# Side-chain substitutions in a nanobody directed at a cupin domain

The site considered here, on a cupin type-2 domain-containing protein, posed a problem of mixed chemistry. Its strands and loops placed methionine and proline among several glutamates, so a binder had to cover nonpolar surface without leaving nearby charges stripped of water and unpaired.

The target sequence was: MVWGFFISVGILYIFVRQYYVMNLSDIPSKEIMPGYHGKLVHSENMSIAFWTVEEGAEVPEHSHMNEQIMHIRQGRFEFTLDGNTKIYEANDIVIIPPHSPHSGKALTPCKLIDVFSPVREAYR

The starting nanobody was: EVQLVESGGGLVQPGRSLTLSCAASGFPVSSYFTGWYRQAPGKQRELVAAILFSMAKYADSVKGRFTISRDNAKNSIYLQMNSLRPEDTALYYCAARDFVTSERYWGQGTQVTVSS

Structure prediction before any mutation:
């Protein structure tokens, strides 16, 4: 049984999945909402968004099933998570649990990176 | 239930002004991504103006002539259209977007016709 199985499979190769490689400069930017310009990348289980955010732009309070990690690359970003408002600055990292209400406002021009798991379908 | 009801369209001479209104129910305009789209015969529907909180954006073809605004107390959004041109002739739609579901909601449209 096992010997016969290996002989039969030995002439068939399982195709190795090719890794997808992208360069951020090749990803078109989309204005997802007023003042939020994003380059969006989706894998099987995750999404990442590279945001350029205009000063004064706001995202409404919302929640989603995705766990989210927000990294402030540049600027001052006022962010409310579970009713607690703080101003975040360059290299601050915020872990946003699933279903947690959150909202934000760019106090200066900002660059943010958001990572989501699972895939953020609303951004596809 | 989300509802959007447009009004204020009509026939107008070039160079004149119109104000479109959109009464919203089922959601607060103060925190939703809302805007105006238009569709001319035989063309694709295109964004005219959008507003989210204090940030407003306009299509290049209407910038400087059109102004979007909202009245949170009346739960309404408006489009002030100045210096109207024949190419502004279209069916104008009020729209809103749900951030959670990505669903878009549309009104029935109000016709604007700019003709001499």
């Amino acid at each position: 049984m096992v010997w016969g199985f290996f002989i039969s499979v030995g002439i068939l190769y399982i195709f190795v999945r090719q890794y997808y490689v992208m360069n951020l400069s090749d990803i078109p930017s989309k204005e997802i909402m007023p003042g939020y310009h994003g380059k969006l990348v989706h894998s099987e289980n995750m999404s990442i968004a590279f945001w350029t955010v205009e000063e004064g732009a706001e995202v409404p309070e919302h929640s989603h099933m995705n766990e989210q990690i927000m990294h402030i690359r540049q600027g001052r970003f006022e962010f409310t998570l579970d009713g607690n408002t703080k101003i975040y600055e360059a290299n601050d990292i915020v872990i946003i649990p699933p279903h947690s209400p959150h909202s934000g406002k760019a106090l200066t021009p900002c660059k943010l990176i958001d990572v989501f798991s699972p895939v953020r379908e609303a951004y596809r | 239930e989300v509802q959007l009801v447009e009004s204020g369209g009509g026939l107008v001479q070039p160079g004149r002004s119109l104000t479109l209104s959109c009464a919203a129910s089922g959601f607060p305009v103060s925190s939703y991504f809302t805007g105006w789209y238009r569709q001319a015969p035989g063309k694709q529907r295109e964004l005219v103006a959008a507003i989210l909180f204090s940030m407003a954006k306009y299509a290049d073809s209407v910038k400087g002539r059109f102004t979007i605004s909202r009245d949170n107390a009346k739960n309404s959004i408006y489009l002030q259209m100045n210096s109207l041109r024949p190419e502004d002739t279209a069916l104008y739609y009020c729209a809103a977007r749900d951030f959670v579901t990505s669903e878009r909601y549309w009104g029935q449209g109000t016709q604007v016709t700019v003709s001499s």

All structures and all effects of mutation were inferred by computation, and none was measured. In each round, a script mutated the best design so far, called the reference, and the variant was compared with it. Residues are numbered sequentially along each chain, without an antibody numbering scheme; CDR1, CDR2 and CDR3 are the nanobody's binding loops.

## Round 1: F53K and F99Y

Together, F53K and F99Y were predicted to weaken binding. In the reference, Phe53 of CDR2 lay against the target's Glu58 and Pro60, and Phe99 of CDR3 against its Met33 and Pro60. Both mutations brought polar groups toward the nonpolar proline, a possible cost, but the variant could not be placed reliably and was discarded.

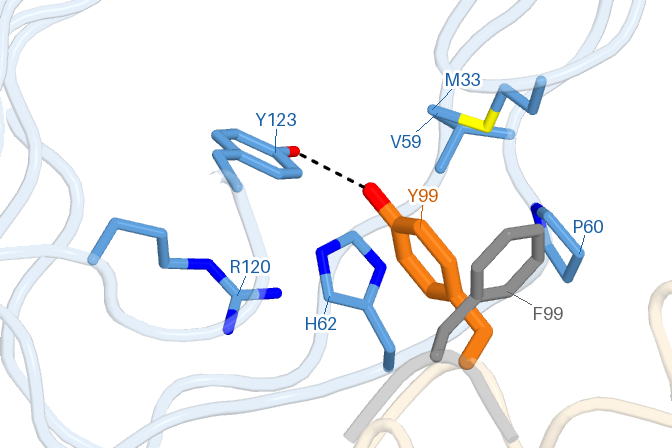
F99Y, with the old side chain in gray, the new one in orange and target residues, including Met33, Pro60 and His62, in blue. The close-ups each come from a single predicted structure, whose polar contacts are dashed; some don't hold up in repeat predictions, and the text doesn't count them.

## Round 2: F53H and S102I

Predicted binding was much weaker with F53H and S102I. Histidine offered a more polar ring to the target's Glu58 and Pro60, while isoleucine added branched bulk where Ser102 of CDR3 had rested on the target's Ala122. No dependable complex emerged, and either mutation could have been responsible.

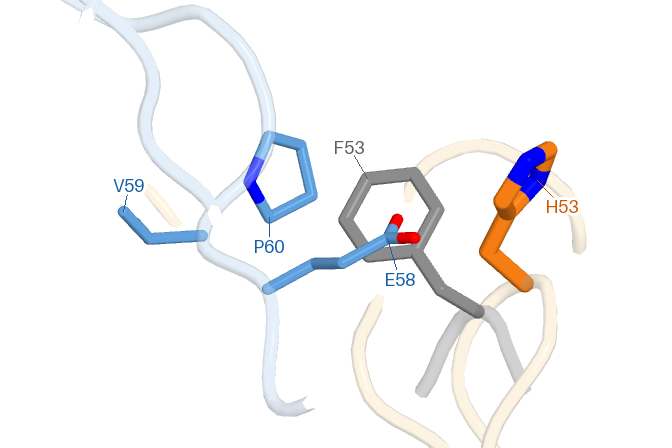
F53H beside the target's Glu58, Val59 and Pro60.

## Round 3: S54T and S102I

S54T with S102I was expected to hurt severely, and left the nanobody's position uncertain. Ser54 of CDR2 had only grazed the target's Gly56 and Glu58. The recurrence of S102I suggested limited room beside the target's Ala122, although that mutation was not tested alone.

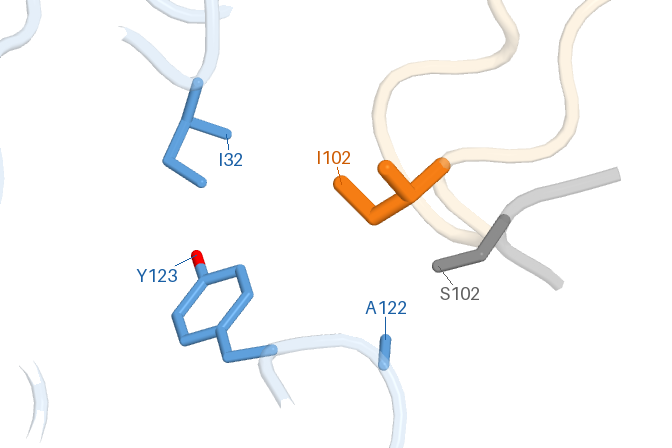
S102I with the target's Ile32, Ala122 and Tyr123.

## Round 4: K57Y and R97F

By the model, K57Y and R97F made the nanobody far less likely to bind. Lys57 of CDR2 had packed against the target's Glu31 and Pro34 and formed salt bridges with its Glu31 and Glu54. Arg97 of CDR3 had merely brushed the target's Ile32 and Ala122. No reliable structure resulted, but neutral tyrosine could not have replaced those ion pairs.

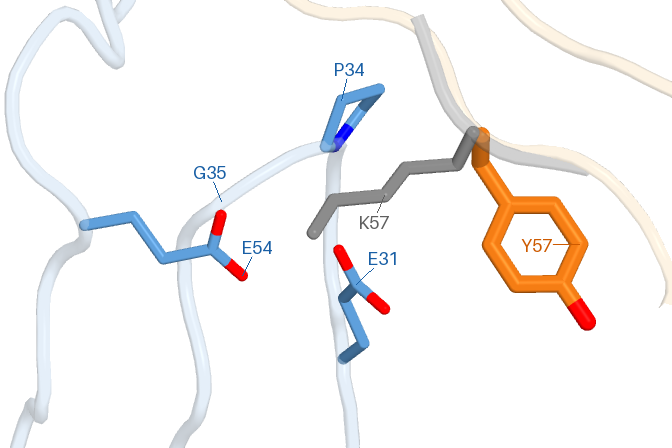
K57Y, overlaid on the reference pose, near the target's Glu31, Pro34 and Glu54.

## Round 5: S31G and L52D

S31G and L52D were predicted to diminish binding sharply. Ser31 of CDR1 had scarcely reached the target's Pro60, whereas Leu52 of CDR2 had sat against its Met33, Pro34 and Pro60. Burying a carboxylate among these nonpolar side chains was the likelier penalty, though the variant's placement was too uncertain to show it.

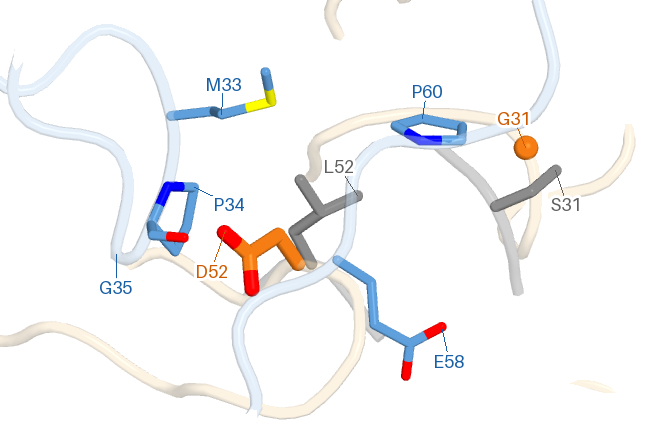
L52D and S31G, overlaid on the reference pose, with the target's Met33, Pro34 and Pro60.

## Round 6: L52I and F99T

With L52I and F99T, predicted binding was far weaker, and no convincing pose was found. Isoleucine kept binder position 52 nonpolar but moved its branch toward the backbone. Threonine removed the ring that had covered the target's Met33 and Pro60. Either could have loosened the packing on this shared patch.

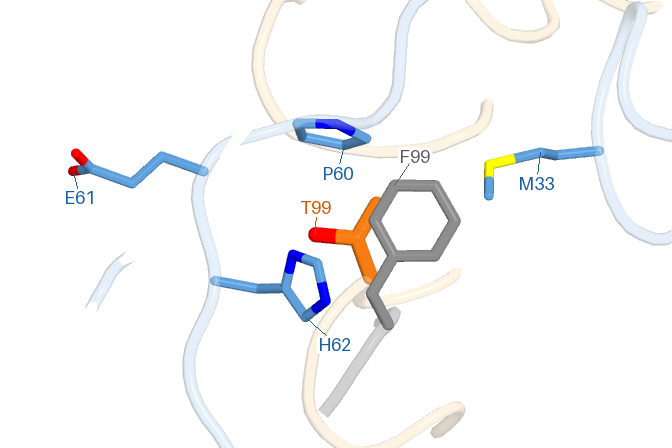
F99T, overlaid on the reference pose, by the target's Met33, Pro60 and His62.

## Round 7: K57Y and F99V

The combination of K57Y and F99V was expected to hurt greatly. It removed both the charge paired with the target's Glu31 and Glu54 and the ring on its Met33 and Pro60, plausibly explaining why no trustworthy complex was obtained. The starting design remained the reference.

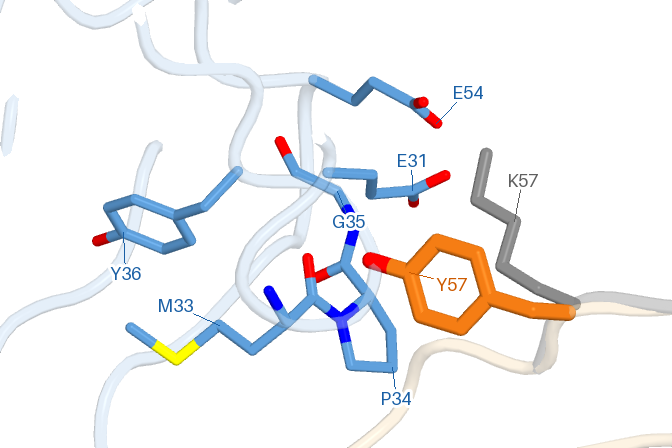
K57Y, overlaid on the reference pose, among the target's Glu31, Pro34 and Glu54.

## Round 8: F33V and S102G

F33V and S102G were predicted to boost binding greatly. Val33 of CDR1 retained the phenylalanine's contacts with the target's Met33 and Pro34, while Gly102 only skimmed the target's Ala122, where serine had packed. Elsewhere, the binder's Phe99 and Val100 gained backbone hydrogen bonds to the target's Arg120. Smaller residues may have let CDR3 settle more closely, though neither mutation could be credited separately. Both were carried forward.

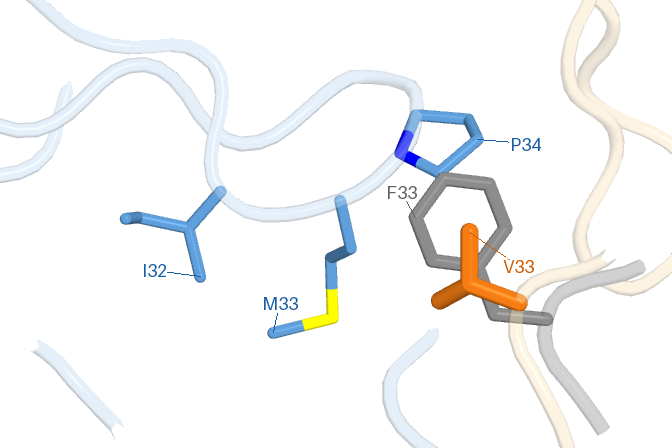
F33V next to the target's Ile32, Met33 and Pro34.

## Round 9: S31E and T101E

Against the new reference, S31E and T101E were predicted to weaken binding. The glutamate at binder position 31 made no persistent contact, and Glu101 of CDR3 touched the target's Ala122 as lightly as threonine had. However, Lys57 lost its salt bridge to the target's Glu31, and Val100 its packing on the target's His62. Extra negative charge may have suited this acidic site poorly.

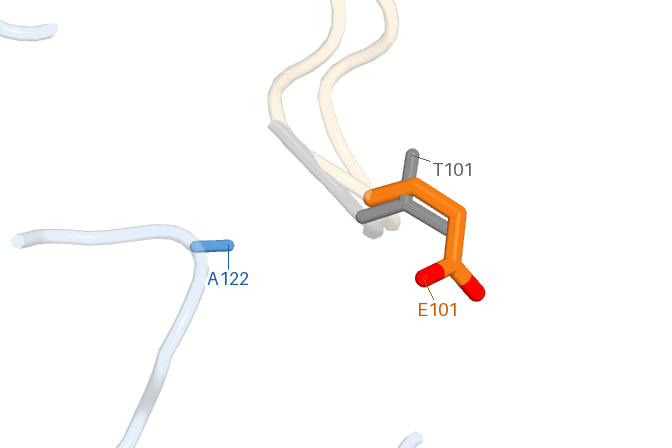
T101E beside the target's Ala122.

## Round 10: F53H and K57R

The variant carrying F53H and K57R was far less likely to bind, by the model. His53 kept the packing on the target's Glu58 and Pro60 and added a hydrogen bond to that glutamate, but no longer packed on the target's Val59. Arg57 preserved the lysine's packing and salt bridges. These modest differences did not explain so large a loss.

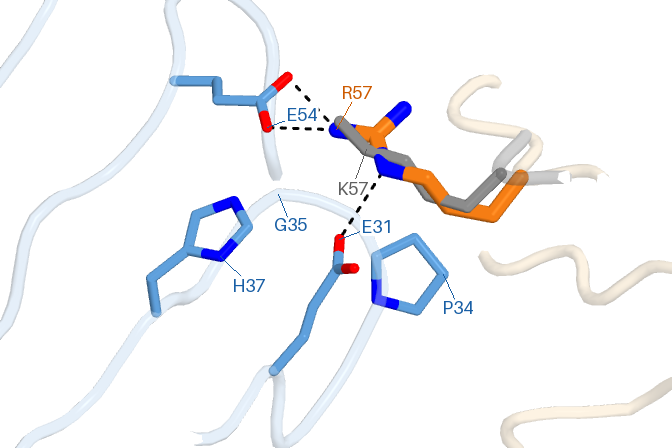
K57R with the target's Glu31, Pro34 and Glu54.

## Round 11: S31Y and R97L

S31Y and R97L left predicted binding essentially unchanged, and the reference was kept. The binder's Tyr31 found no steady partner. Arg97 had by now formed a hydrogen bond to the backbone of the target's Ile32, a residue that Leu97 only grazed. That bond therefore seemed dispensable, unless the tyrosine compensated.

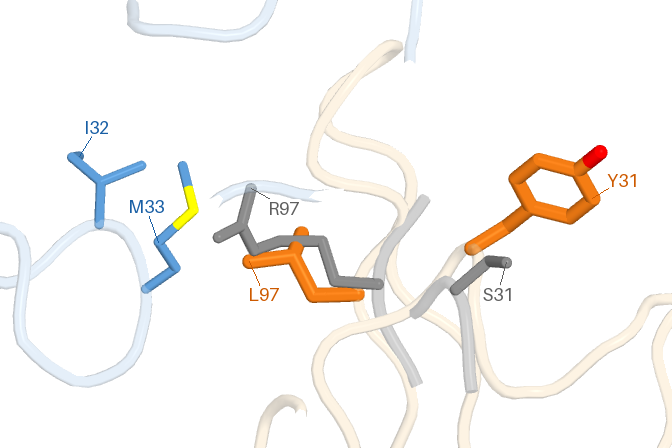
R97L and S31Y, shown with the target's Ile32 and Met33.

## Round 12: F53Y and K57Y

F53Y and K57Y were predicted to diminish binding severely, leaving no well-defined complex. The first added a hydroxyl to the ring lying on the target's Glu58, Val59 and Pro60. The second again removed the counter-charge for the target's Glu31 and Glu54, making it the stronger suspect.

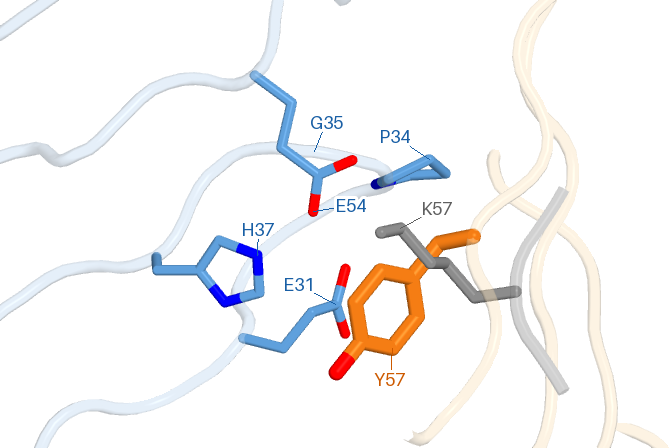
K57Y near the target's Glu31, His37 and Glu54.

## Round 13: A50G and L52R

Predicted binding became much weaker with A50G and L52R. Ala50 of CDR2 had made only glancing contact with the target's Pro34, while Leu52 had occupied the patch formed by its Met33, Pro34 and Pro60. The variant could not be positioned confidently, but arginine, like aspartate earlier, probably put charge where nonpolar packing was preferred.

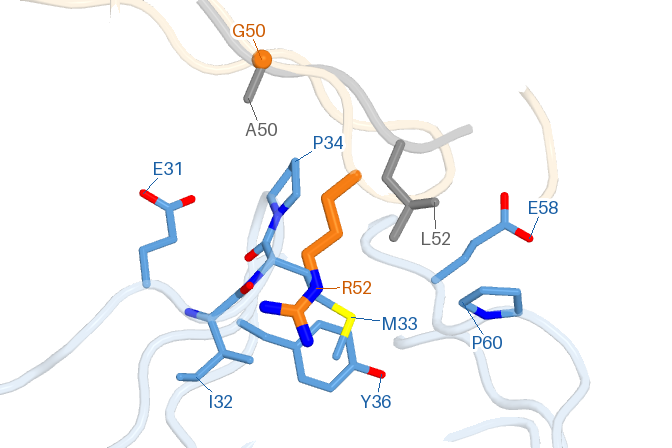
L52R and A50G, overlaid on the reference pose, with the target's Met33, Pro34 and Pro60.

## Round 14: M55T and R97F

M55T paired with R97F was expected to hurt. Met55 of CDR2 had spanned the target's Pro34 and Ala57, and the shorter threonine reached only the proline. Phe97 gave up the hydrogen bond to the target's Ile32, just brushing that residue and Ala122. Since losing this bond had been tolerated in round 11, M55T seemed the likelier cause.

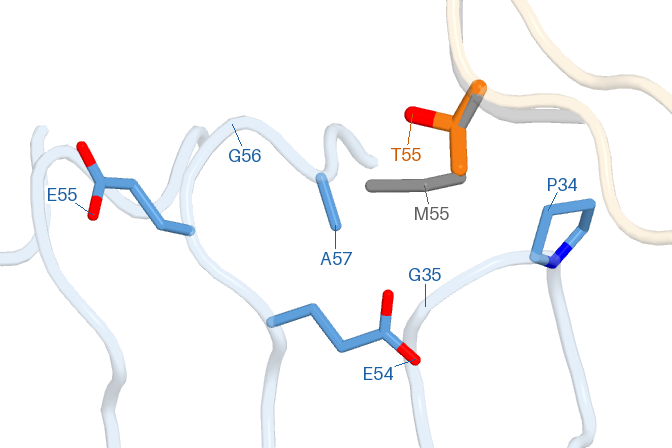
M55T beside the target's Pro34 and Ala57.

## Round 15: K57Y

On its own, K57Y was predicted to weaken binding greatly, and the nanobody again lacked a credible pose. This mutation was thus sufficient for a large loss. The simplest inference was that the target's Glu31 and Glu54 needed a positive partner, although the bulky ring may also have fitted poorly beside its Pro34.

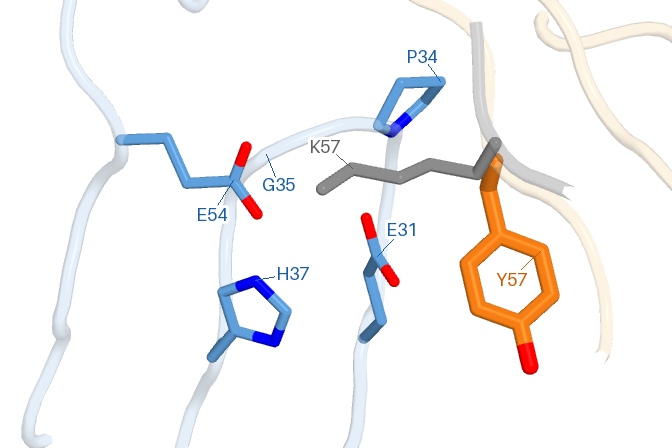
K57Y among the target's Glu31, Pro34, His37 and Glu54.

## Round 16: F53A

The single mutation F53A was predicted to strengthen binding. Phe53 had covered the target's Glu58, Val59 and Pro60; alanine packed only on Glu58, and the binder's neighboring Ser54 gained a hydrogen bond to that glutamate. Removing the ring may have let CDR2 approach the carboxylate, an opportunity that the larger lysine, histidine and tyrosine presumably had not offered. This variant became the reference.

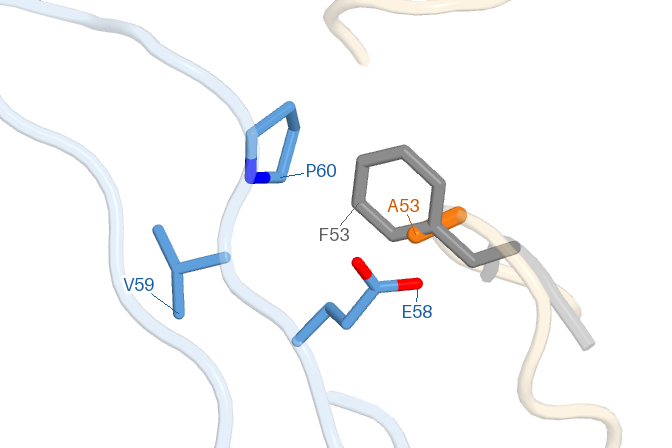
F53A with the target's Glu58, Val59 and Pro60.

## Round 17: A56K and R97Y

Predicted binding was stronger with A56K and R97Y, and both entered the reference. Tyr97 hydrogen-bonded to the backbone of the target's Ala122, replacing the arginine's bond to its Ile32. The binder's Val33 gained packing on the target's Met33, while Ser54 lost its bond to the target's Glu58. Position 56 in CDR2 made no lasting contact before or after. The benefit could have come from tyrosine's hydroxyl, which phenylalanine and leucine lacked, or from lysine's longer-range attraction to the acidic surface.

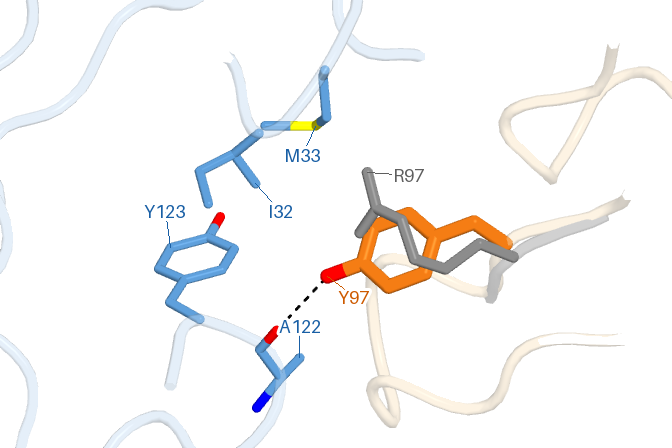
R97Y near the target's Ile32, Met33 and Ala122.

## Round 18: L52Y and F99L

By the model, L52Y and F99L made binding far less likely, and no secure placement was found. In the reference, Phe99 contacted the target's Met33, Val59, Pro60 and His62, with a backbone hydrogen bond to its Arg120. Leucine may have underfilled that space, while Tyr52 may have crowded the target's Met33, Pro34 and Pro60.

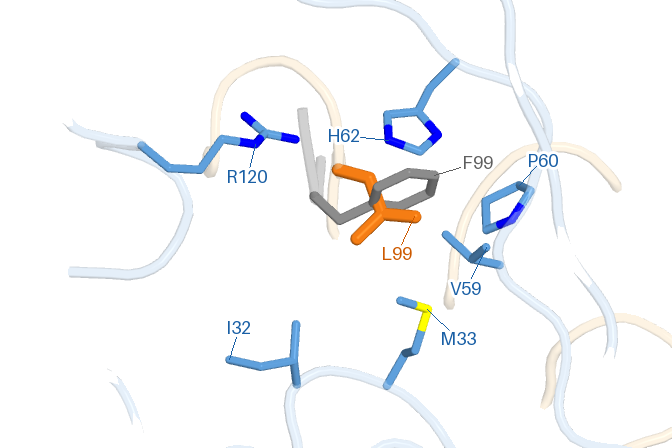
F99L among the target's Met33, Pro60, His62 and Arg120.

## Round 19: M55T and Y97L

M55T and Y97L were predicted to diminish binding and were not retained. Thr55 again kept contact with the target's Pro34 but lost its Ala57. Leu97 could not reproduce the hydrogen bond to the target's Ala122 and hardly reached its Ile32. Each mutation removed an interaction, so both may have contributed.

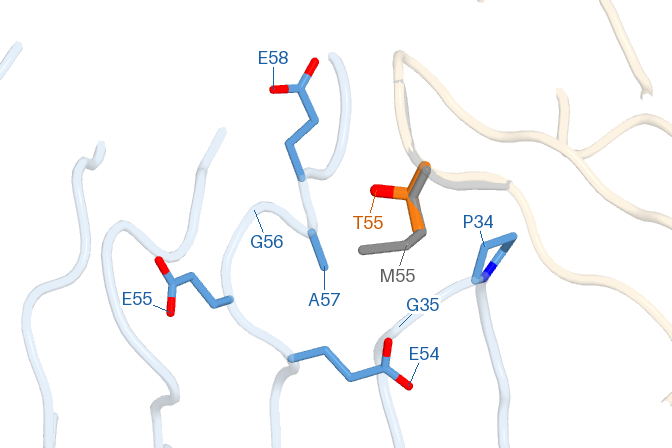
M55T with the target's Pro34, Ala57 and Glu58.

## The final design and the preferences of the site

The best design overall was that of round 17, which carried F33V, F53A, A56K, R97Y and S102G. Its interface was modelled with confidence, and its predicted binding was far stronger than that of the start.

Its sequence was: EVQLVESGGGLVQPGRSLTLSCAASGFPVSSYVTGWYRQAPGKQRELVAAILASMKKYADSVKGRFTISRDNAKNSIYLQMNSLRPEDTALYYCAAYDFVTGERYWGQGTQVTVSS

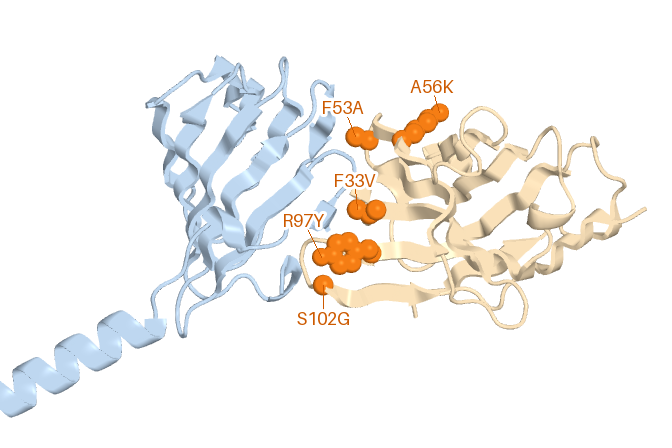
The whole final complex, with the target in pale blue, the binder in pale orange and the side chains that differ from the start as orange spheres.

The predictions favored a closely fitted nonpolar center over the target's Met33, Pro34 and Pro60. The binder supplied it with leucine at 52, phenylalanine at 99, a compact valine at 33 and a methionine at 55 long enough to reach the target's Ala57. Polar interactions bordered this center: Lys57 paired with the target's Glu31 and Glu54, Tyr97 bonded to the backbone of the target's Ala122, and Phe99 and Val100 made backbone hydrogen bonds to the target's Arg120. Small residues were preferred at binder positions 53 and 102.

Only the benefit of alanine at 53 and the cost of tyrosine at 57 were isolated. On the less direct evidence of paired mutations, the predictions also favored avoiding charge or altered shape at binder position 52, replacement of the phenylalanine at 99, a shorter side chain at 55, bulk at 102 and additional glutamates near this already acidic site.